# Editing a minibinder against an SRPBCC family protein

The target is an SRPBCC family protein from Acidimicrobiales, or possibly one domain of it: MAFRIEVADDCLTVWLSGWDRLMNGRRRLRFESSAVRRVSVDARGPLEDEVEHRALGVGTHDGAKRPGRRRVGSMIGRAVVGRQFWAVGAGPPSTRLLVLDLGLPPFARAVLEVDDVDAVAARLTATAGRS

The starting binder has 65 residues and three helices: ELEEFIEYMEKDIKENKEDTVYQYFKLGGEESVIKKFGSLEEGYKALIRDFRENAEKYMKFYEEQ

Folding the sequences together gives this model.
């Protein structure tokens, strides 16, 4: 996978390489724990169904029409006002994903595939909203 | 080096073929690609051609990050 997720006490960093780095115009995204309003673990299927297209594109990239596809980048959907960042490999709708509610630019939420998702969610929940 | 960069990037593009064509041309999805290029495969060929023609620019941008 061309993305890697590092979890630290005060932030989560998504590292990008290859095509992902080029197309997103950056080698990393950093999500400060203090900027996270809420942390949850949710199934991929419902999260993906509301995605309509990439934020830097025109037209439809409908999640319901193309489920299970690798998604790395800025997305627009029906259920979330504003941009959301996805870093998720190809996988089934039952895949459990880390969801960070950020509330503000550049992203309203982040949807991330991480190892040990329950432990990561618990760790981030302990530090969320402390700004 | 440019040749190594091109080889590296084309490998990554090939592994994500469908998504890369939409993203590169800022198109919404498969219907838009078919309308513009005639098929997804023709869109992919257009991507590779354009990437190779502009590879120095893309390598410079990539390295500046």
């Amino acid at each position: 996978m061309a993305f890697r997720i590092e979890v630290a006490d005060d932030c989560l960093t998504v590292w990008l390489s290859g095509w992902d780095r080029l197309m997103n115009g950056r080698r990393r995204l950093r999500f400060e724990s203090s900027a996270v309003r809420r942390v949850s673990v949710d199934a991929r299927g419902p999260l993906e169904d509301e995605v309509e297209h990439r934020a830097l594109g025109v037209g439809t990239h409908d999640g319901a029409k193309r489920p299970g596809r690798r998604r790395v980048g800025s997305m627009i959907g029906r259920a979330v006002v504003g941009r959301q960042f996805w870093a998720v490999g190809a996988g089934p709708p039952s895949t459990r994903l880390l969801v960070l509610d950020l509330g503000l630019p550049p992203f309203a939420r982040a949807v991330l595939e991480v190892d040990d998702v329950d432990a990561v969610a618990a760790r981030l929940t302990a530090t969320a909203g402390r700004s | 080096e440019l040749e190594e960069f091109i080889e590296y990037m084309e490998k990554d593009i090939k592994e994500n073929k469908e998504d890369t064509v939409y993203q590169y041309f800022k198109l919404g999805g498969e219907e838009s690609v078919i309308k513009k290029f005639g098929s997804l495969e023709e869109g992919y060929k257009a991507l590779i051609r354009d990437f190779r023609e502009n590879a120095e620019k893309y390598m410079k941008f990539y390295e500046e990050q």

The site centres on the target's helical Trp19 and Leu22, flanked by loops rich in glycine and arginine. Binder helices 1 and 3 cover these hydrophobic side chains, while binder glutamates pair with target arginines.

Every structure and binding outcome here is computed; none is measured. Each mutant is built from, and compared with, the best design so far. Edited residues always belong to the binder, and the residues they touch to the target.

## Y8G/M9F/K26R/Q65W

Tyr8 and Gln65 hydrogen-bond to the target backbone at Gly18 and Arg26, respectively. Met9 rests against Gly18, Trp19 and Leu22, and Lys26 grazes Val58. Predicted affinity falls sharply, and no reliable pose emerges. Glycine may cost both an anchor and helix stability, though any edit could contribute.

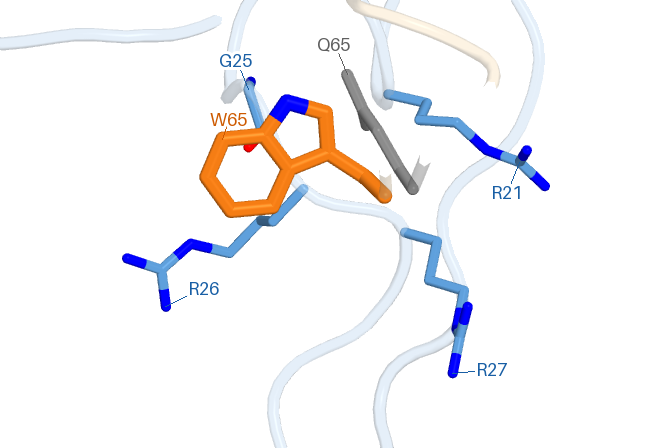
Q65W, with the old side chain gray, the new one orange, and target Arg21, Gly25, Arg26 and Arg27 blue. In every panel, a dashed line is a polar contact in that particular model; the discussion ignores those that don't recur across predictions.

## D12G/Q23R/K26I/E30D

Asp12 and Gln23 both hydrogen-bond to target Trp19, Lys26 brushes Val58, and Glu30 pairs with Arg66. Predicted affinity falls steeply, leaving the binder's placement uncertain. Glycine removes a hydrogen-bonding side chain, and the new arginine may repel target Arg54.

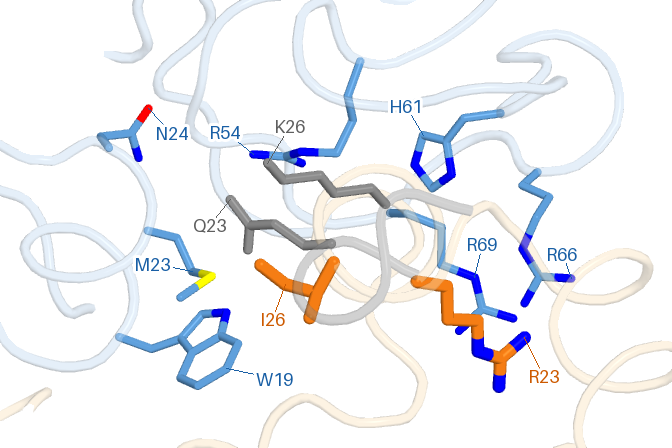
Q23R/K26I overlaid on the earlier pose, near target Trp19, Met23 and Arg54.

## Y24L/Y62E

Tyr24 leans on target Trp19, while Tyr62 covers Gly18, Arg21 and Leu22. The result is a large fall in predicted affinity, with no dependable complex. Losing both rings probably uncovers the hydrophobic patch.

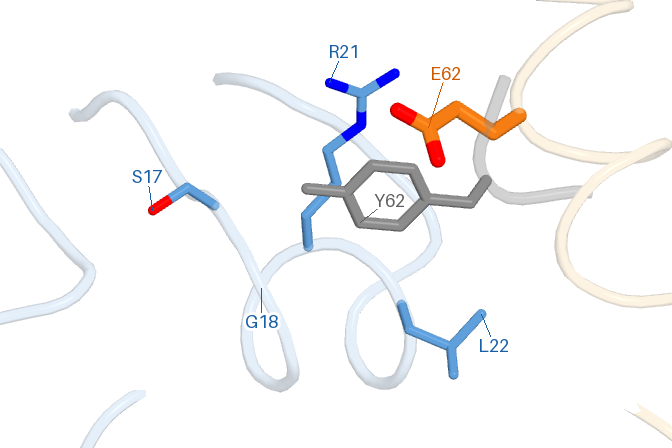
Y62E overlaid on the earlier pose, beside target Gly18, Arg21 and Leu22.

## E18V/Y22Q/L27N/F61Q

Glu18 forms salt bridges with target Arg66 and Arg69, and Phe61 lies against Leu22 and Gly25. Tyr22 skims Arg66, and Leu27 skims Val58. Predicted affinity falls heavily, and the pose is unresolved. Polar glutamine may be a poor replacement for the ring over target Leu22.

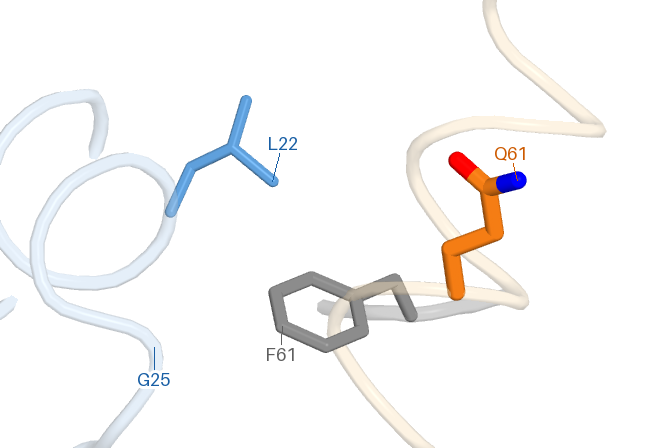
F61Q overlaid on the earlier pose, with target Leu22 and Gly25.

## D12S/E18Y/Y22Q/Y58L

Asp12 bonds to the backbone of target Trp19, Glu18 and Tyr22 face Arg66, and Tyr58 touches Leu22. Predicted affinity falls far, without a trustworthy pose. Serine may be unable to reproduce aspartate's backbone bond.

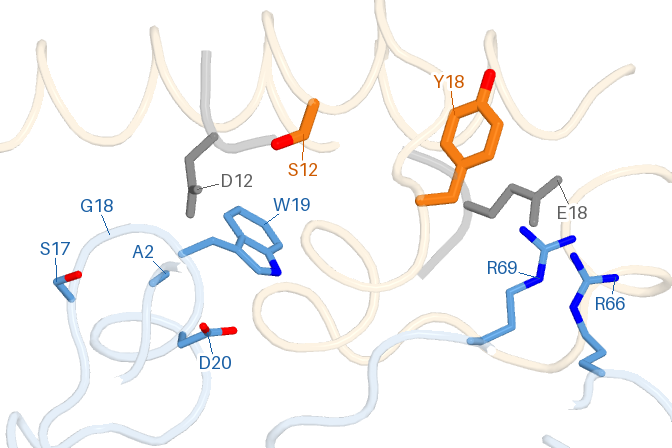
D12S/E18Y overlaid on the earlier pose, with target Trp19, Arg66 and Arg69.

## N16D/Y24F

Asn16 just reaches target Arg70, and Tyr24 contacts Trp19. Conservative as both edits are, predicted affinity falls sharply and no clear pose remains. The old contacts do not explain so large a loss.

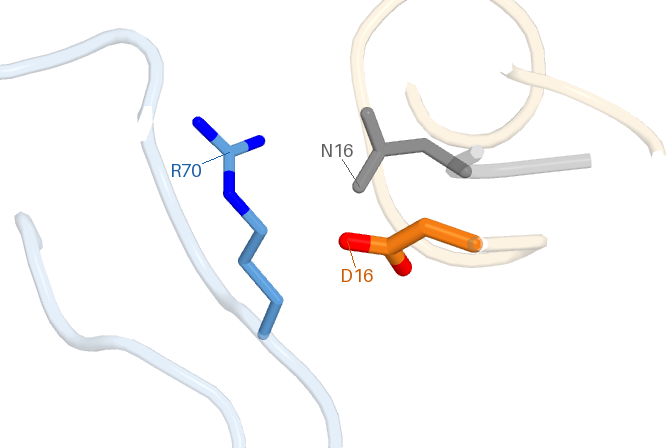
N16D overlaid on the earlier pose, beside target Arg70.

## L27F/E30D/Y58L/Q65L

Leu27 grazes target Val58, Glu30 pairs with Arg66, Tyr58 covers Leu22, and Gln65 bonds to Arg26. A steep fall in predicted affinity follows, and the binder cannot be reliably placed. One possible cause is that leucine's side chain cannot replace glutamine's hydrogen bond.

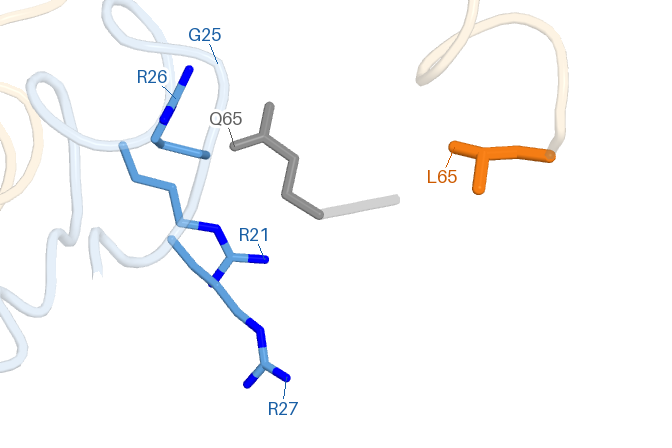
Q65L overlaid on the earlier pose, with target Arg21, Gly25 and Arg26.

## M9F/K26R/G28S/Q65N

Met9 sits against target Trp19 and Leu22, Lys26 and Gly28 skirt the loop around Gly59, and Gln65 holds Arg26. Predicted affinity falls greatly, with no convincing pose. Phenylalanine may fit less comfortably than flexible methionine, or asparagine may be too short.

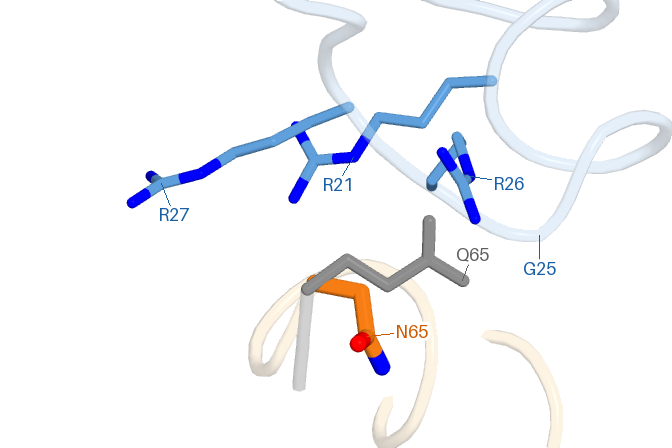
Q65N beside target Arg21, Gly25 and Arg26.

## Q23S/L27F

Gln23 hydrogen-bonds to target Trp19 and touches Met23 and Arg54, while Leu27 brushes Val58. Predicted affinity rises, and both edits are carried forward. Ser23 now rests on target Val58, and Phe27 has no steady contact. The smaller serine may let the helix settle against the target loop, but neither edit is tested alone.

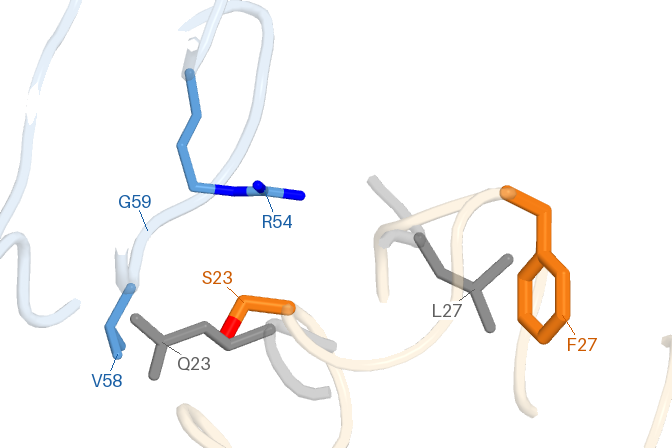
Q23S/L27F with target Arg54, Val58 and Gly59, the old binder overlaid on the new pose.

## E18K/D19E/S23Q/Y62E

Glu18 pairs with target Arg69, Asp19 touches Arg70, Ser23 meets Val58, and Tyr62 covers Leu22. Predicted affinity falls sharply, and the pose becomes uncertain. Plausible causes include lysine facing arginines and, as in Y24L/Y62E, a charge replacing a packed ring.

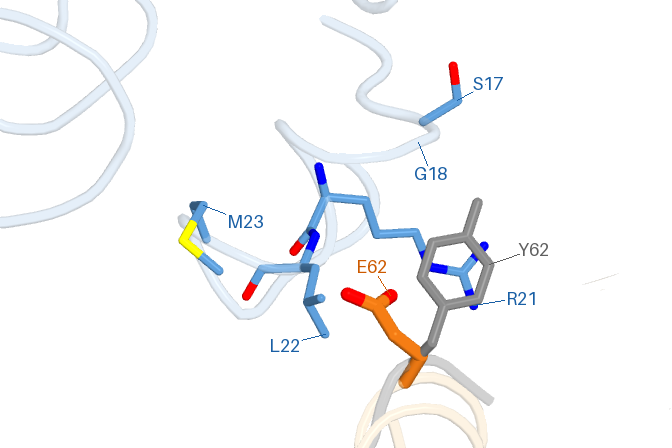
Y62E overlaid on the earlier pose, with target Gly18, Arg21 and Leu22.

## D12E/E18K/S23T/D50N

Asp12 bonds to target Trp19, Glu18 pairs with Arg69, and Ser23 touches Val58; Asp50 has no steady partner. This mutant brings a large fall in predicted affinity and no credible pose. The charge reversal at binder position 18 is again a suspect, as is the longer acid at 12.

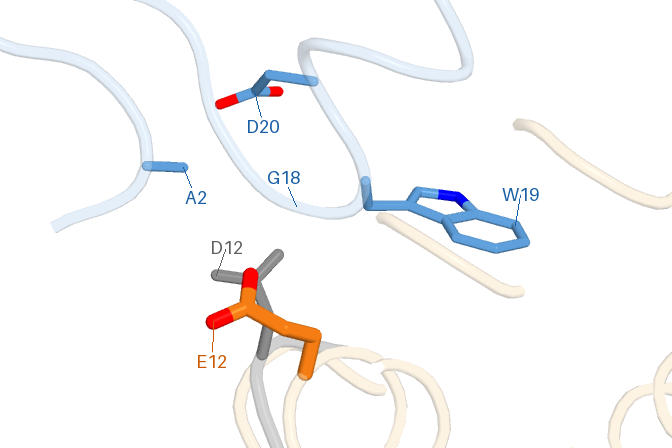
D12E near target Gly18, Trp19 and Asp20.

## M9S/D12L/T20I/E30L

Met9, Asp12 and Thr20 all engage target Trp19, while Glu30 pairs with Arg66. Predicted affinity falls steeply, with no settled placement. Serine likely gives up hydrophobic packing, and leucine cannot supply aspartate's hydrogen bond.

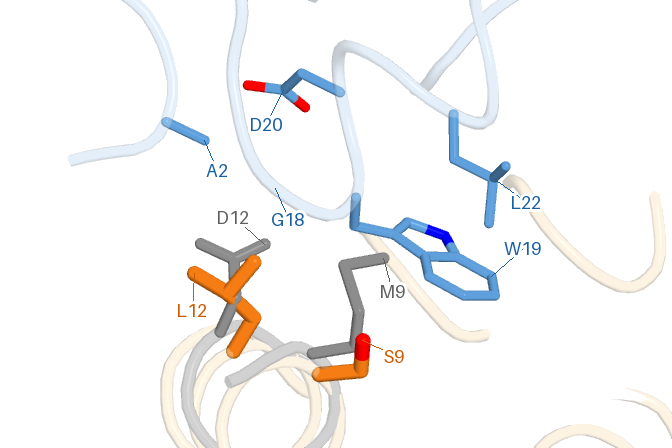
M9S/D12L overlaid on the earlier pose, around target Gly18, Trp19 and Leu22.

## I13V/E18V/D19Y/E31D

Ile13 contacts target Trp19, Glu18 and Asp19 meet Arg69 and Arg70, and Glu31 lacks a steady contact. Predicted affinity falls heavily, leaving no reliable complex. Trimming isoleucine may loosen packing, and removing acids may weaken attraction to the arginine-rich loop.

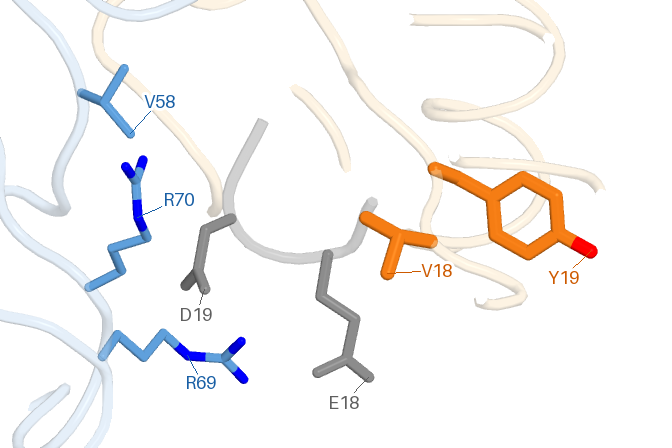
E18V/D19Y overlaid on the earlier pose, with target Val58, Arg69 and Arg70.

## E31Y/L47F

Glu31 has no regular partner, while Leu47 reaches target Trp19 from helix 3. Predicted affinity falls. Phe47 still touches Trp19 and Tyr31 gains no lasting contact, so the contacts leave this loss unexplained.

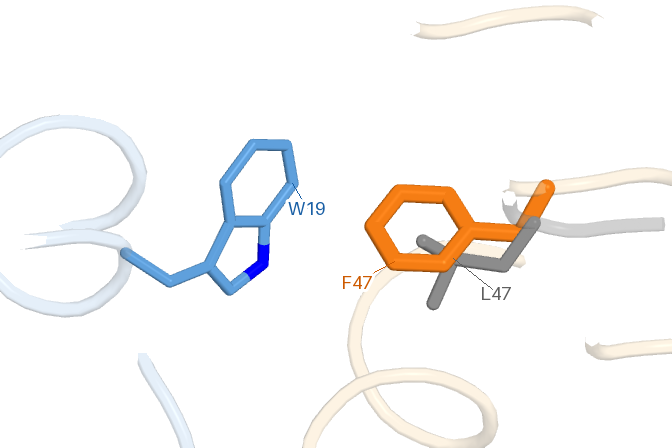
L47F beside target Trp19.

## D19E/T20I/F25Y/K26G

Asp19 touches target Arg70 and Thr20 touches Trp19; loop residues Phe25 and Lys26 make no steady contact. Predicted affinity rises, making this the best design so far, with all four edits kept.

Glu19 stays on Arg70, Ile20 spans target Trp19 and Met1, Gly26 grazes His61, and Tyr25 remains unengaged. Binder Asn16 moves from target Arg70 to Met1, and binder Gln65 gains a hydrogen bond to Arg21. The salt bridges of binder Glu18 and Glu30 disappear, suggesting they are dispensable here. Isoleucine's extra hydrophobic surface may help, but T20I and D19E each also occur in a much poorer mutant, so the accompanying edits matter.

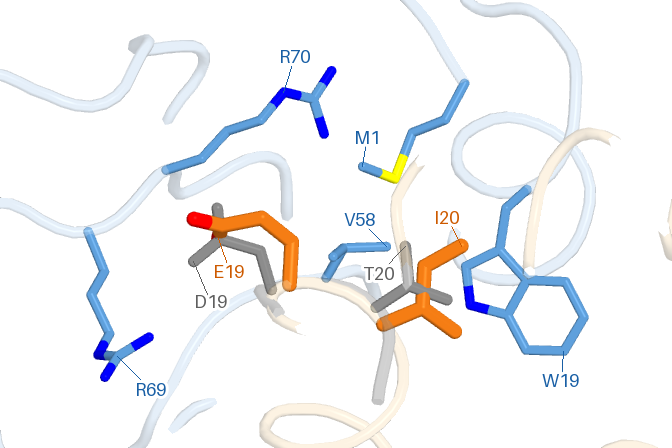
D19E/T20I with target Met1, Trp19 and Arg70.

## D12E/I13Y/F61W/Y62F

Asp12 bonds to the backbone of target Met1 and Trp19, Ile13 touches Trp19, and Phe61 and Tyr62 cover Leu22. Predicted affinity falls sharply. Glu12 keeps the bonds and Tyr13 still meets Trp19, but Trp61 loses steady contact, and both Phe62 and binder Tyr8 let go of target Gly18. The altered rings probably disturb the fit around the target helix.

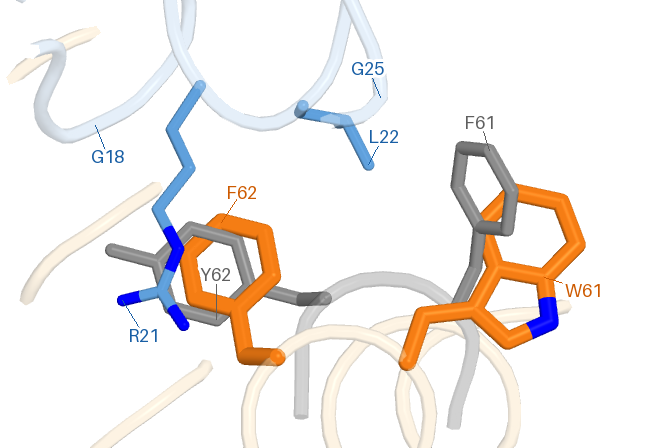
F61W/Y62F with target Gly18, Arg21, Leu22 and Gly25.

## M9F/D12E/F27L/G28D

Met9 and Asp12 engage target Trp19, Phe27 now rests on His61, and Gly28 skims Arg66. There is a large fall in predicted affinity. Phe9 and Glu12 keep their partners, Leu27 only brushes Arg66, and Asp28 meets target Lys65. The pose shifts, gaining salt bridges but breaking the bonds from binder Tyr8 to Gly18 and binder Ser23 to Arg54. Larger side chains at 9 and 12 may displace helix 1.

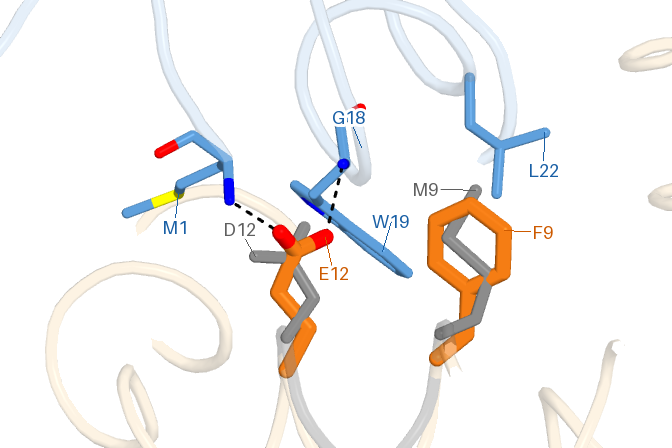
M9F/D12E with target Met1, Gly18, Trp19 and Leu22.

## The resulting design

The best design overall carries D19E/T20I/Q23S/F25Y/K26G/L27F: ELEEFIEYMEKDIKENKEEIVYSYYGFGGEESVIKKFGSLEEGYKALIRDFRENAEKYMKFYEEQ

Its predicted affinity is far above the start's, and its interface is confidently modelled.

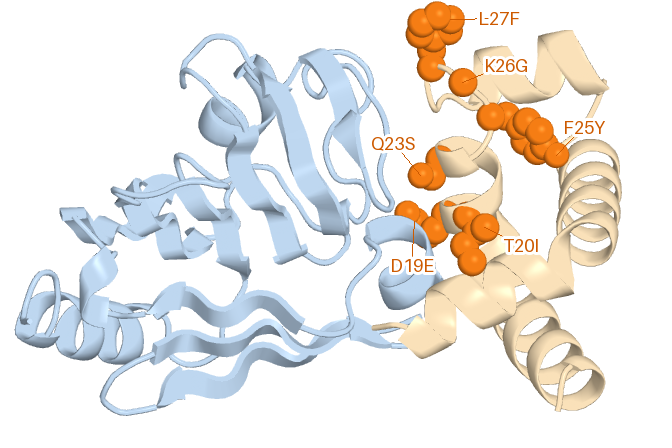
The final complex, with the target pale blue, the binder pale orange, and side chains changed from the start as orange spheres.

## What this target wants

Because edits always come in groups, preferences at single positions are inferences. The predictions favor a hydrophobic pocket for target Trp19, built from binder Met9, Ile13, Ile20, Tyr24, Leu47 and Phe51, and an aromatic cover for target Leu22 from binder Tyr58, Phe61 and Tyr62.

Around this core, they favor polar side chains that reach the target backbone: binder Tyr8 to Gly18, Asp12 to Met1 and Trp19, and Gln65 to Arg26. Small, polar serine appears to suit binder position 23, where it ultimately bonds to target Arg54 and Gly59. Peripheral salt bridges seem more interchangeable, with binder Glu31 ending up paired with target Arg66.

The predictions disfavor combinations that replace binder Met9, Asp12 or Gln65, alter the rings at 24, 58, 61 or 62, or point positive charges at the target's arginines, even when some of those swaps look conservative.